Side-chain replacements in a minibinder against a Streptomyces monooxygenase

The target was antibiotic biosynthesis monooxygenase from Streptomyces.

Target sequence: MSAEQPGPTTSGPATFVNSFTLHTTPEEFEEVFARTARFLEDRPGFLGYSLVRHVDEPDRYVNIARWADPAAFRAAVTDAGFVPHAQALRAISTSSANLYVERRTVTAETR

Starting binder sequence: SNKEFLKKQVANLKVLLKKLIPRLIERGKKDKVEEIVLKNIDEDKQFLKEVLAHQLKDSGEEIKKNIDKEIEKEFKKLRKKIKKEIKKELKANS

Predicted structure:
């Protein structure tokens, strides 16, 4: 009766997490990041992002972005127009990125 | 062409990396310059491979193989040139 277990693929949103260590000021990084974000905001399937900074270490940032699915993310980051944005970020920071599919999302109501 | 696009992007990267080297030194990361810069080169190489693979997804295998060889060639040259630049900048700031 039991069929093969489904793989991890899903049609649900993908979450992209990119952790940055800066080699420039937070102000310059946020300006470059904002230009990158404006490009990505116009790509099909972009849902939104949060750029966060470590509470104690001002050179540590994380971008948490949501996309309609992994294919939408891959199409956006393989667009030739993204290349100069990726290069600009790489010139001022070092980062580690991963793409995840969403498994569970819970939002608590504010009391 | 694909070769012209690649060469333009590698040239842009070279300019950016030459600016990154003194920036790392100024921020007290002198002992990490080569590690950081070469890692960034390797990551941009992999990224450009993915971009060009996507652009060429409907192309014949010969075209795909030719661009892969060109990517390797351009990044080997870039890596060599940047390593020389790092040594020059570290010497100038010793």
């Amino acid at each position: 009766m039991s069929a093969e277990q489904p793989g991890p693929t899903t049609s649900g949103p993908a979450t992209f997490v990119n952790s940055f260590t800066l080699h420039t000021t937070p102000e310059e990084f946020e300006e470059v990041f904002a230009r990158t974000a404006r490009f990505l905001e116009d790509r099909p399937g972009f849902l939104g992002y949060s750029l966060v900074r470590h509470v104690d270490e001002p050179d540590r940032y994380v971008n948490i972005a949501r996309w309609a699915d992994p294919a939408a993310f891959r199409a956006a980051v393989t667009d030739a127009g993204f290349v100069p944005h990726a290069q600009a970020l790489r010139a001022i920071s070092t980062s580690s990125a991963n793409l995840y599919v969403e498994r569970r999302t819970v939002t608590a109501e504010t009391r | 062409s694909n070769k012209e696009f690649l060469k333009k992007q590698v040239a842009n990267l070279k300019v950016l990396l030459k600016k990154l080297i003194p920036r790392l030194i100024e921020r007290g990361k002198k002992d990490k310059v080569e590690e950081i810069v070469l890692k960034n080169i390797d990551e941009d190489k992999q990224f450009l491979k993915e971009v060009l693979a996507h652009q060429l997804k409907d192309s014949g295998e010969e075209i795909k193989k030719n661009i892969d060889k060109e990517i390797e060639k351009e990044f080997k040259k870039l890596r060599k040139k940047i390593k020389k630049e790092i040594k020059k900048e570290l010497k100038a700031n010793s």

All structures and binding outcomes here were predicted by computer, not measured.

(1) With Ile36→Gln, predicted binding was on par with the starting design, which remained the baseline. Ile36, in the binder's second helix, had rested against target His23, whereas glutamine only grazed His23 and Thr94. That hydrophobic contact seemed dispensable.

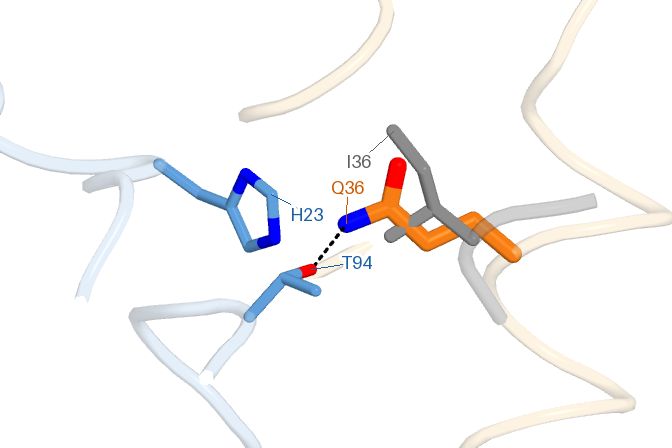
Ile36→Gln near target His23 and Thr94, with the old side chain gray, the new one orange and target residues blue. Each close-up shows one of several predicted models, with close polar atoms joined by dashes; a bond that most other predictions lack is treated as absent in the text.

(2) Arg23→Tyr greatly weakened predicted binding. From the binder's first helix, arginine had lain against target His23 and Thr24 and formed a salt bridge with Glu28. Tyrosine cannot supply that positive charge, a plausible cause, but this candidate could not be placed reliably, so its contacts were uncertain.

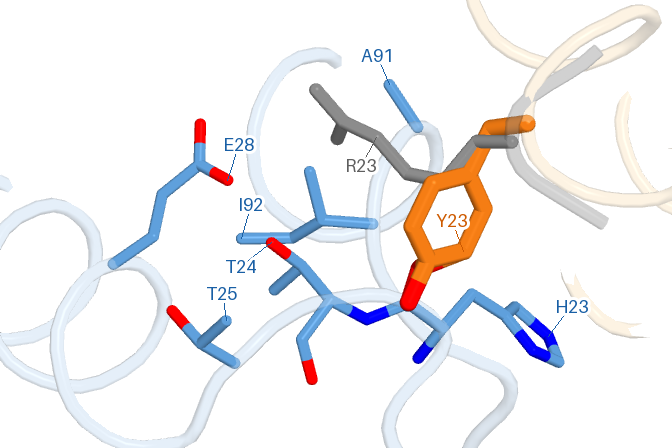
Arg23→Tyr near target His23, Thr24 and Glu28.

(3) Introduced into the baseline, Arg23→Ser + Leu48→Asn produced a large predicted loss in binding. Serine hydrogen-bonded to the backbone of target His23 but gave up the Glu28 salt bridge. In the second helix, asparagine only brushed target Val83 and Gln87, where leucine had packed against Val83. Either change could have been responsible.

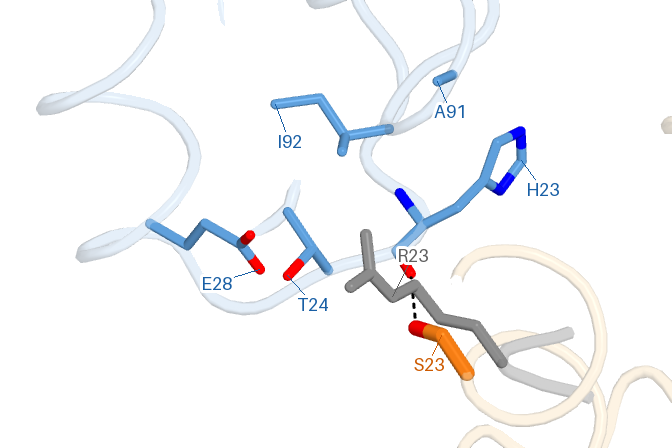
Arg23→Ser near target His23, Thr24 and Glu28.

(4) When Lys29→Arg was introduced, the modelled complex was about as tight as before. This binder loop lysine had hydrogen-bonded to target His23 and the backbone of target Leu22, while arginine made no lasting contact. Such bonds may be worth little when water can readily replace them.

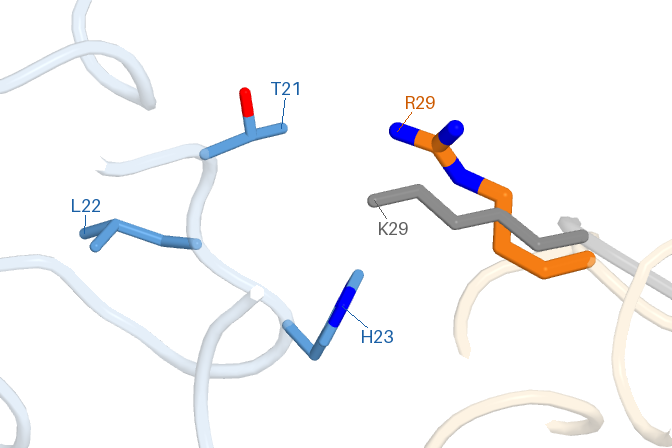
Lys29→Arg near target Thr21, Leu22 and His23.

(5) The Phe47→Gln candidate was predicted to bind more tightly and became the baseline. The ring, in the second helix, had pressed against target Phe82, Val83 and Ala86; glutamine lightly touched Val77, Phe82, Val83 and Arg90. Binder Asp44 and Gln55 also lost hydrogen bonds to the target. The contacts did not explain the gain, though a flexible side chain may have fitted better than a rigid ring.

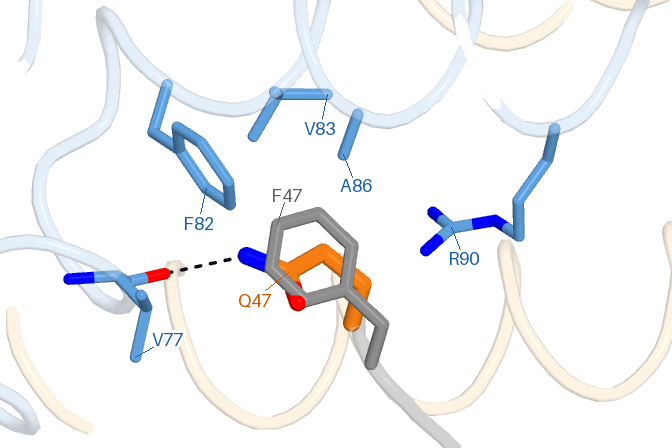
Phe47→Gln near target Phe82, Val83, Ala86 and Arg90.

(6) Leu16→Met + His54→Asp weakened computed binding. Methionine, in the first helix, kept leucine's contacts with target Gln87 and Ala91 and added Ala88. Aspartate, in the second, met target Thr78 as histidine had. With these contacts preserved, the cost had no evident source and could not be assigned to either replacement.

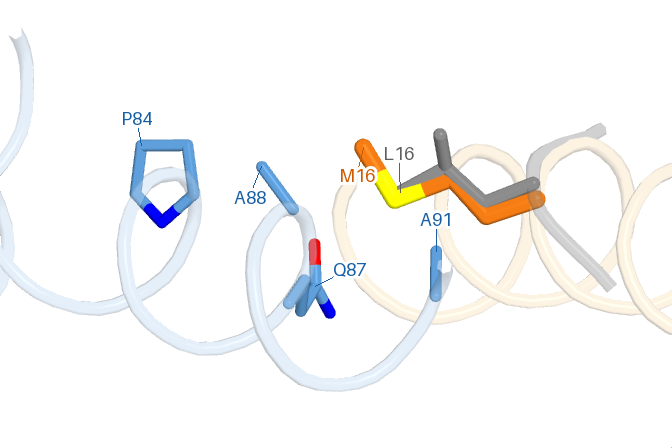
Leu16→Met near target Gln87, Ala88 and Ala91.

(7) Lys81→Glu produced no net change in predicted binding, and the baseline stood. Neither side chain at this position in the binder's third helix made steady contact with the target, which probably made the charge reversal harmless.

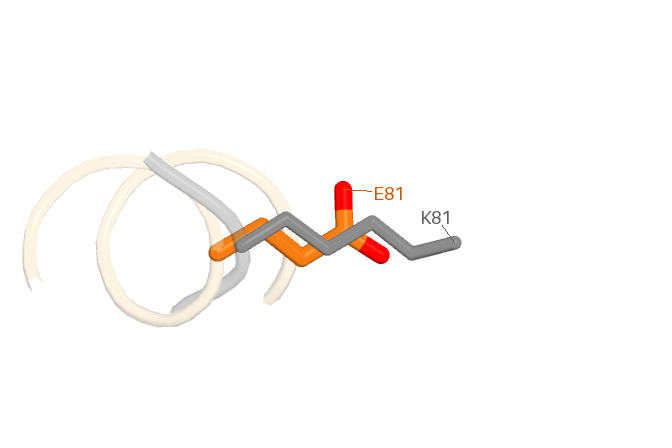
Lys81→Glu, with no target residue close enough to draw.

(8) When Arg23→Tyr was introduced again, now alongside Gln47, the predicted complex was far weaker. Tyrosine lay against target His23 and Thr24, but the Glu28 salt bridge was gone. Binder Arg27 and Lys29 also lost contacts around target His23, while Asn12 and Asp44 gained some with target Gln87. Occupying arginine's space was apparently not enough.

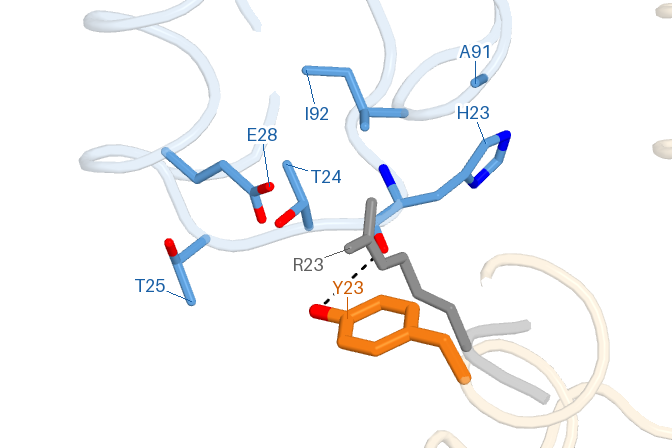
Arg23→Tyr near target His23, Thr24, Thr25 and Glu28.

(9) The Phe5→Tyr + Arg23→Lys candidate was expected to bind about as well as the baseline, which stayed. Tyrosine, in the first helix, lost contact with target Val83 but remained against Ala80 and hydrogen-bonded to its backbone. Lysine gave up the packing against target His23 and Thr24 yet kept the Glu28 salt bridge. This suggested that charge and reach mattered most there, although the tyrosine might have masked a cost.

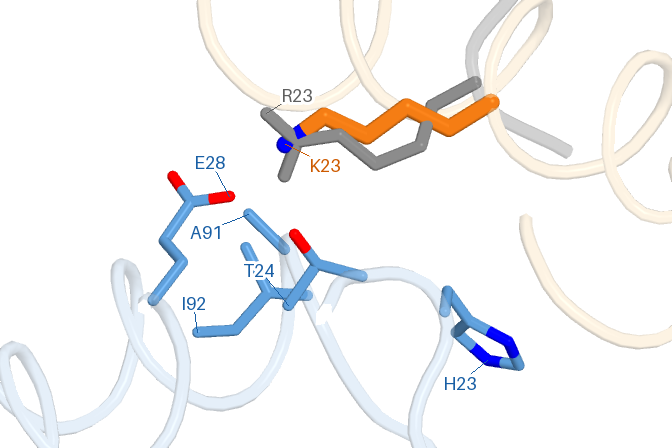
Arg23→Lys near target His23, Thr24 and Glu28.

(10) Pro22→Leu strengthened predicted binding and was carried forward. Neither residue made steady contact with the target, and binder Lys29 stopped packing against target His23, so the contacts offered no explanation. Proline lacks the backbone NH needed for helical hydrogen bonding, and leucine may have steadied the first helix right beside binder Arg23.

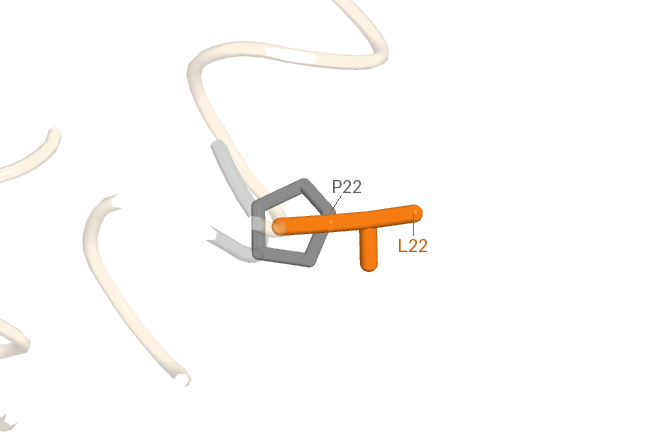
Pro22→Leu, with no target residue close enough to draw.

(11) Introduced into this baseline, Leu16→Glu + Leu24→Gln produced a large loss in computed binding. Glutamate kept contact with target Ala91 but not Gln87, and glutamine only skimmed target His23, where leucine had packed. Binder Leu20 and Arg27 lost contacts too, including Arg27's salt bridge to target Asp59. Together, the polar replacements probably disrupted the first helix's hydrophobic face.

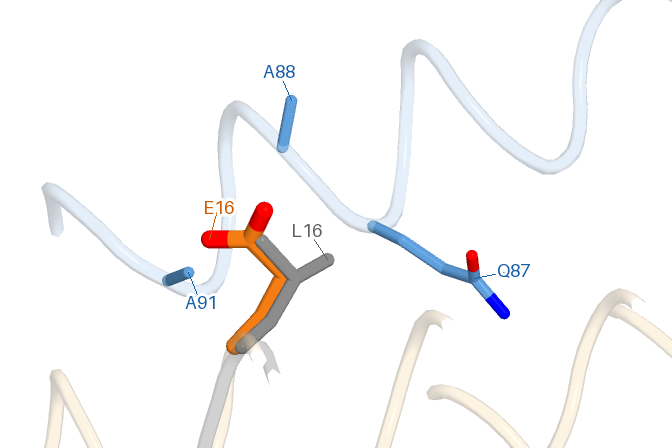
Leu16→Glu near target Gln87, Ala88 and Ala91.

(12) With Arg23→His, the modelled complex was weaker. Histidine, shorter and mostly uncharged at neutral pH, exchanged the salt bridge to target Glu28 for glancing contacts with that residue and its surroundings. Binder Arg27 and Lys29 each gave up a contact as well.

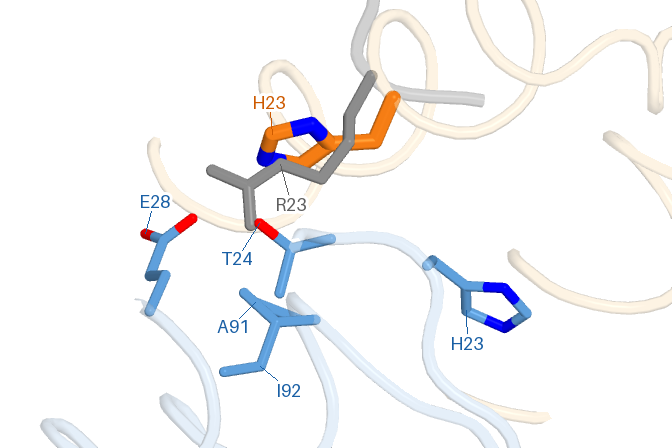
Arg23→His near target His23, Thr24, Glu28, Ala91 and Ile92.

(13) The Arg23→Val candidate was predicted to bind more loosely than the baseline. Valine scarcely reached target His23 and could not pair with Glu28, and binder Lys29 lost its hydrogen bond to the target backbone. Aromatic, polar and aliphatic substitutes had now all fared poorly, pointing to a need for a long, positive side chain.

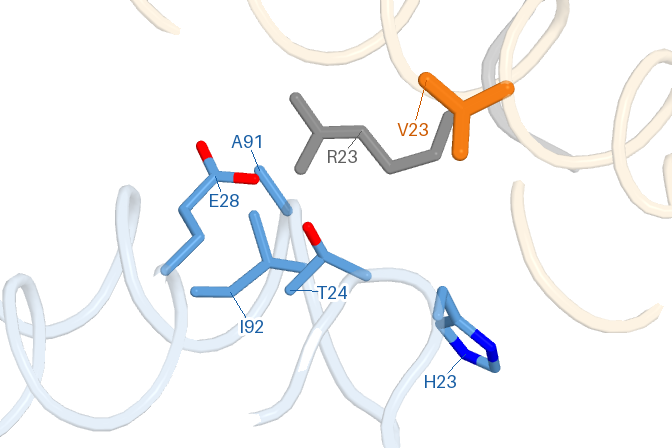
Arg23→Val near target His23, Thr24 and Glu28.

(14) Leu13→Ala + Gln47→Met strengthened predicted binding, and both entered the baseline. Alanine, in the first helix, largely withdrew from target Gln87, while binder Asp44 gained packing and a hydrogen bond there. Gln47 had settled against target Val83 and hydrogen-bonded to Arg90; methionine instead packed against Val83, Ala86 and Arg90. A flexible nonpolar chain plausibly suited that patch, and alanine may have made room around Gln87, but neither was tested alone.

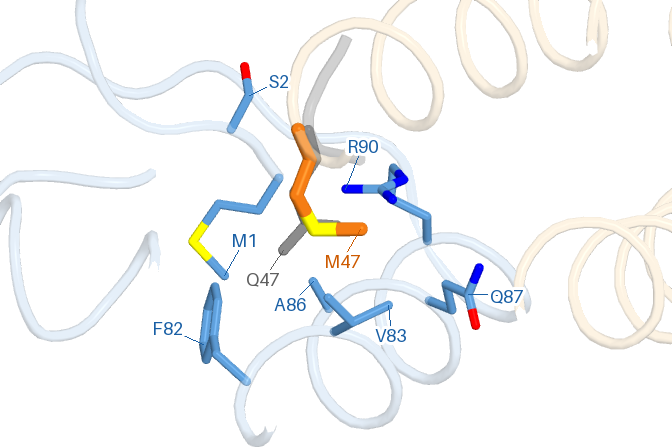
Gln47→Met near target Val83, Ala86, Gln87 and Arg90.

(15) Asp44→Glu brought no net change in computed binding and was not kept. The longer acid, in the second helix, lost its packing against target Arg90 but preserved both the salt bridge to it and the hydrogen bond to Gln87. Either length apparently positioned the carboxylate adequately.

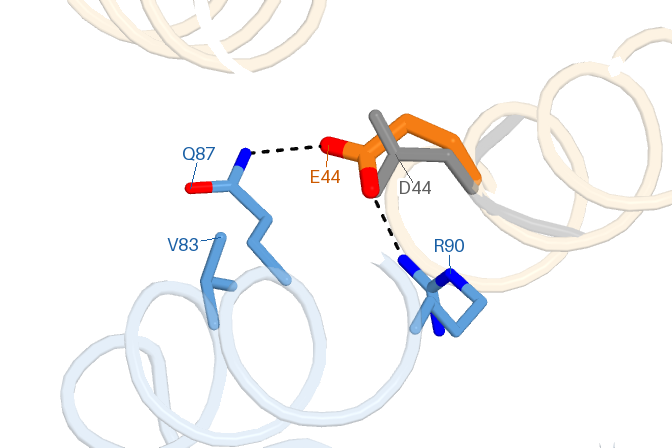
Asp44→Glu near target Val83, Gln87 and Arg90.

(16) When Gln46→Leu + Glu50→Pro were introduced, the predicted complex was weaker. Binder position 46 had no steady target contact before or after, and position 50 still just brushed target Thr78. Binder His54, however, lost its packing against Thr78. Proline may have distorted the second helix a turn earlier, though its effect was not isolated.

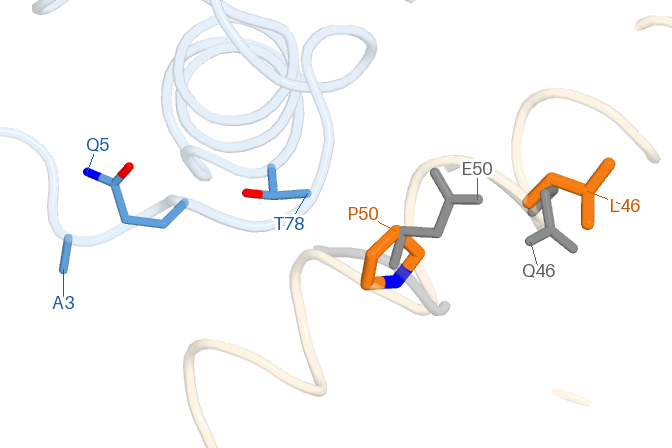
Gln46→Leu + Glu50→Pro with target Ala3, Gln5 and Thr78.

(17) The Leu24→Ile + Val51→Ile candidate was expected to bind more loosely than the baseline. Ile24 still met target His23, but Ile51 kept only Thr78 of the patch that valine had covered, target Thr78, Ala80 and Val83. Binder Arg23 and Lys29 lost contacts around target His23, while others appeared near target Ala91, Ser93 and Thr94. Even these conservative replacements seemed to shift the fit.

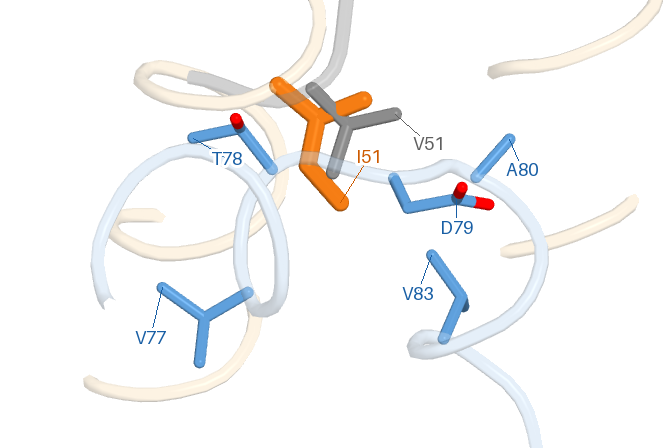
Val51→Ile near target Thr78, Ala80 and Val83.

(18) Lys8→Glu + Gln55→Lys left predicted binding essentially unchanged, and neither was kept. Binder position 8 made no steady target contact in either form, and lysine lost only glutamine's faint touch on target Ala80. Both positions were probably too peripheral for charge to matter.

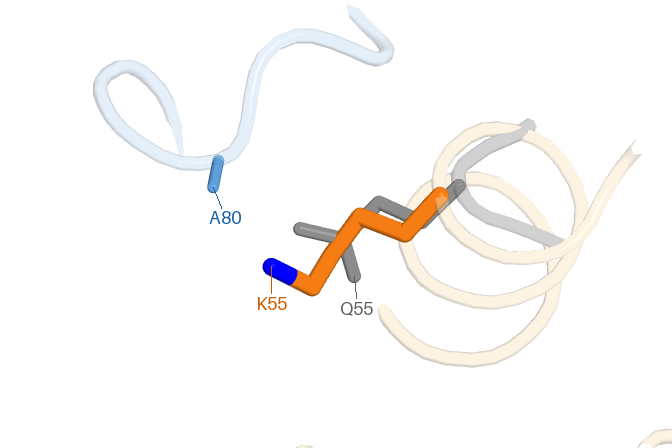
Gln55→Lys near target Ala80.

(19) Introduced into the baseline, Leu20→Phe produced no net change in predicted binding and was not adopted. The ring, in the first helix, kept leucine's contact with target His23 and added Ala91 and Ile92, while binder Asn40 gained a hydrogen bond to the backbone of target Ser93. Binder Lys29 and Asp44 lost hydrogen bonds, however, so gains and losses may have cancelled.

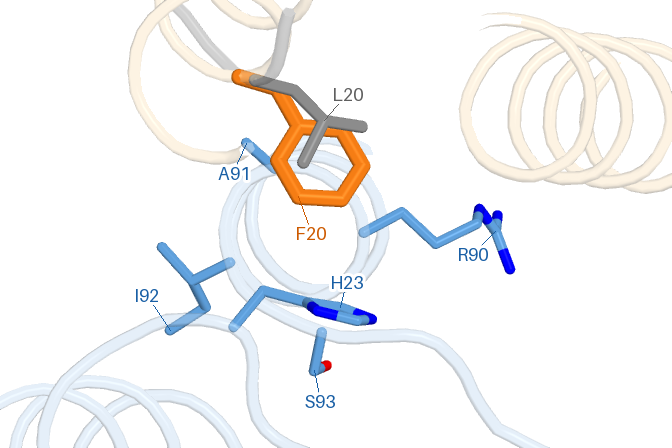
Leu20→Phe near target His23, Ala91 and Ile92.

The best design overall was candidate 14, carrying Leu13→Ala + Pro22→Leu + Phe47→Met relative to the start. It was predicted to bind far better than the starting design, with a confidently modelled interface.

Final binder sequence: SNKEFLKKQVANAKVLLKKLILRLIERGKKDKVEEIVLKNIDEDKQMLKEVLAHQLKDSGEEIKKNIDKEIEKEFKKLRKKIKKEIKKELKANS

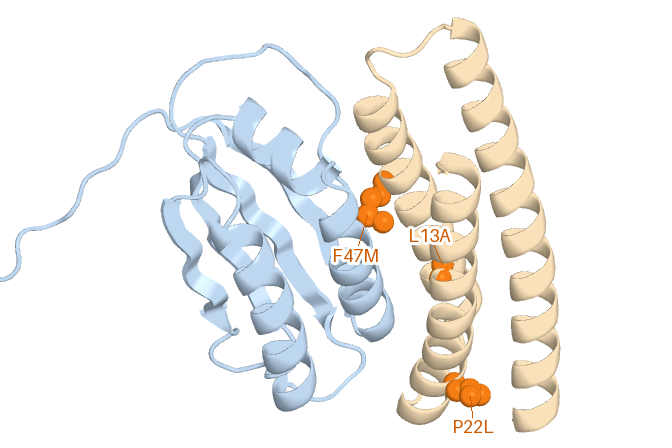
The final complex, with the target pale blue, the binder pale orange and the side chains that differ from the start shown as orange spheres.

The predictions favored a binder covering two areas of this target. At the target's His23 loop and nearby Glu28, they favored arginine, or possibly lysine, at binder position 23, flanked by hydrophobic residues at 20 and 24. Position 23 was clearly sensitive, although the salt-bridge explanation remained an inference: the final model showed binder Arg23 against target His23 and Thr24 without that bridge.

Along the target surface from Thr78 to Ala91, the favored design placed leucine at binder positions 16 and 48, valine at 51 and flexible methionine at 47, with small alanine at 13. Either acid served at position 44, facing target Gln87 and Arg90. Binder positions 8, 29, 36, 55 and 81 tolerated the changes tried.

The predictions argued against an uncharged residue at binder position 23, phenylalanine at 47 and proline within the contacting helices. Less certainly, because the replacements came in pairs, they also disfavored polar residues at 16, 24 and 48 and extra bulk at 51.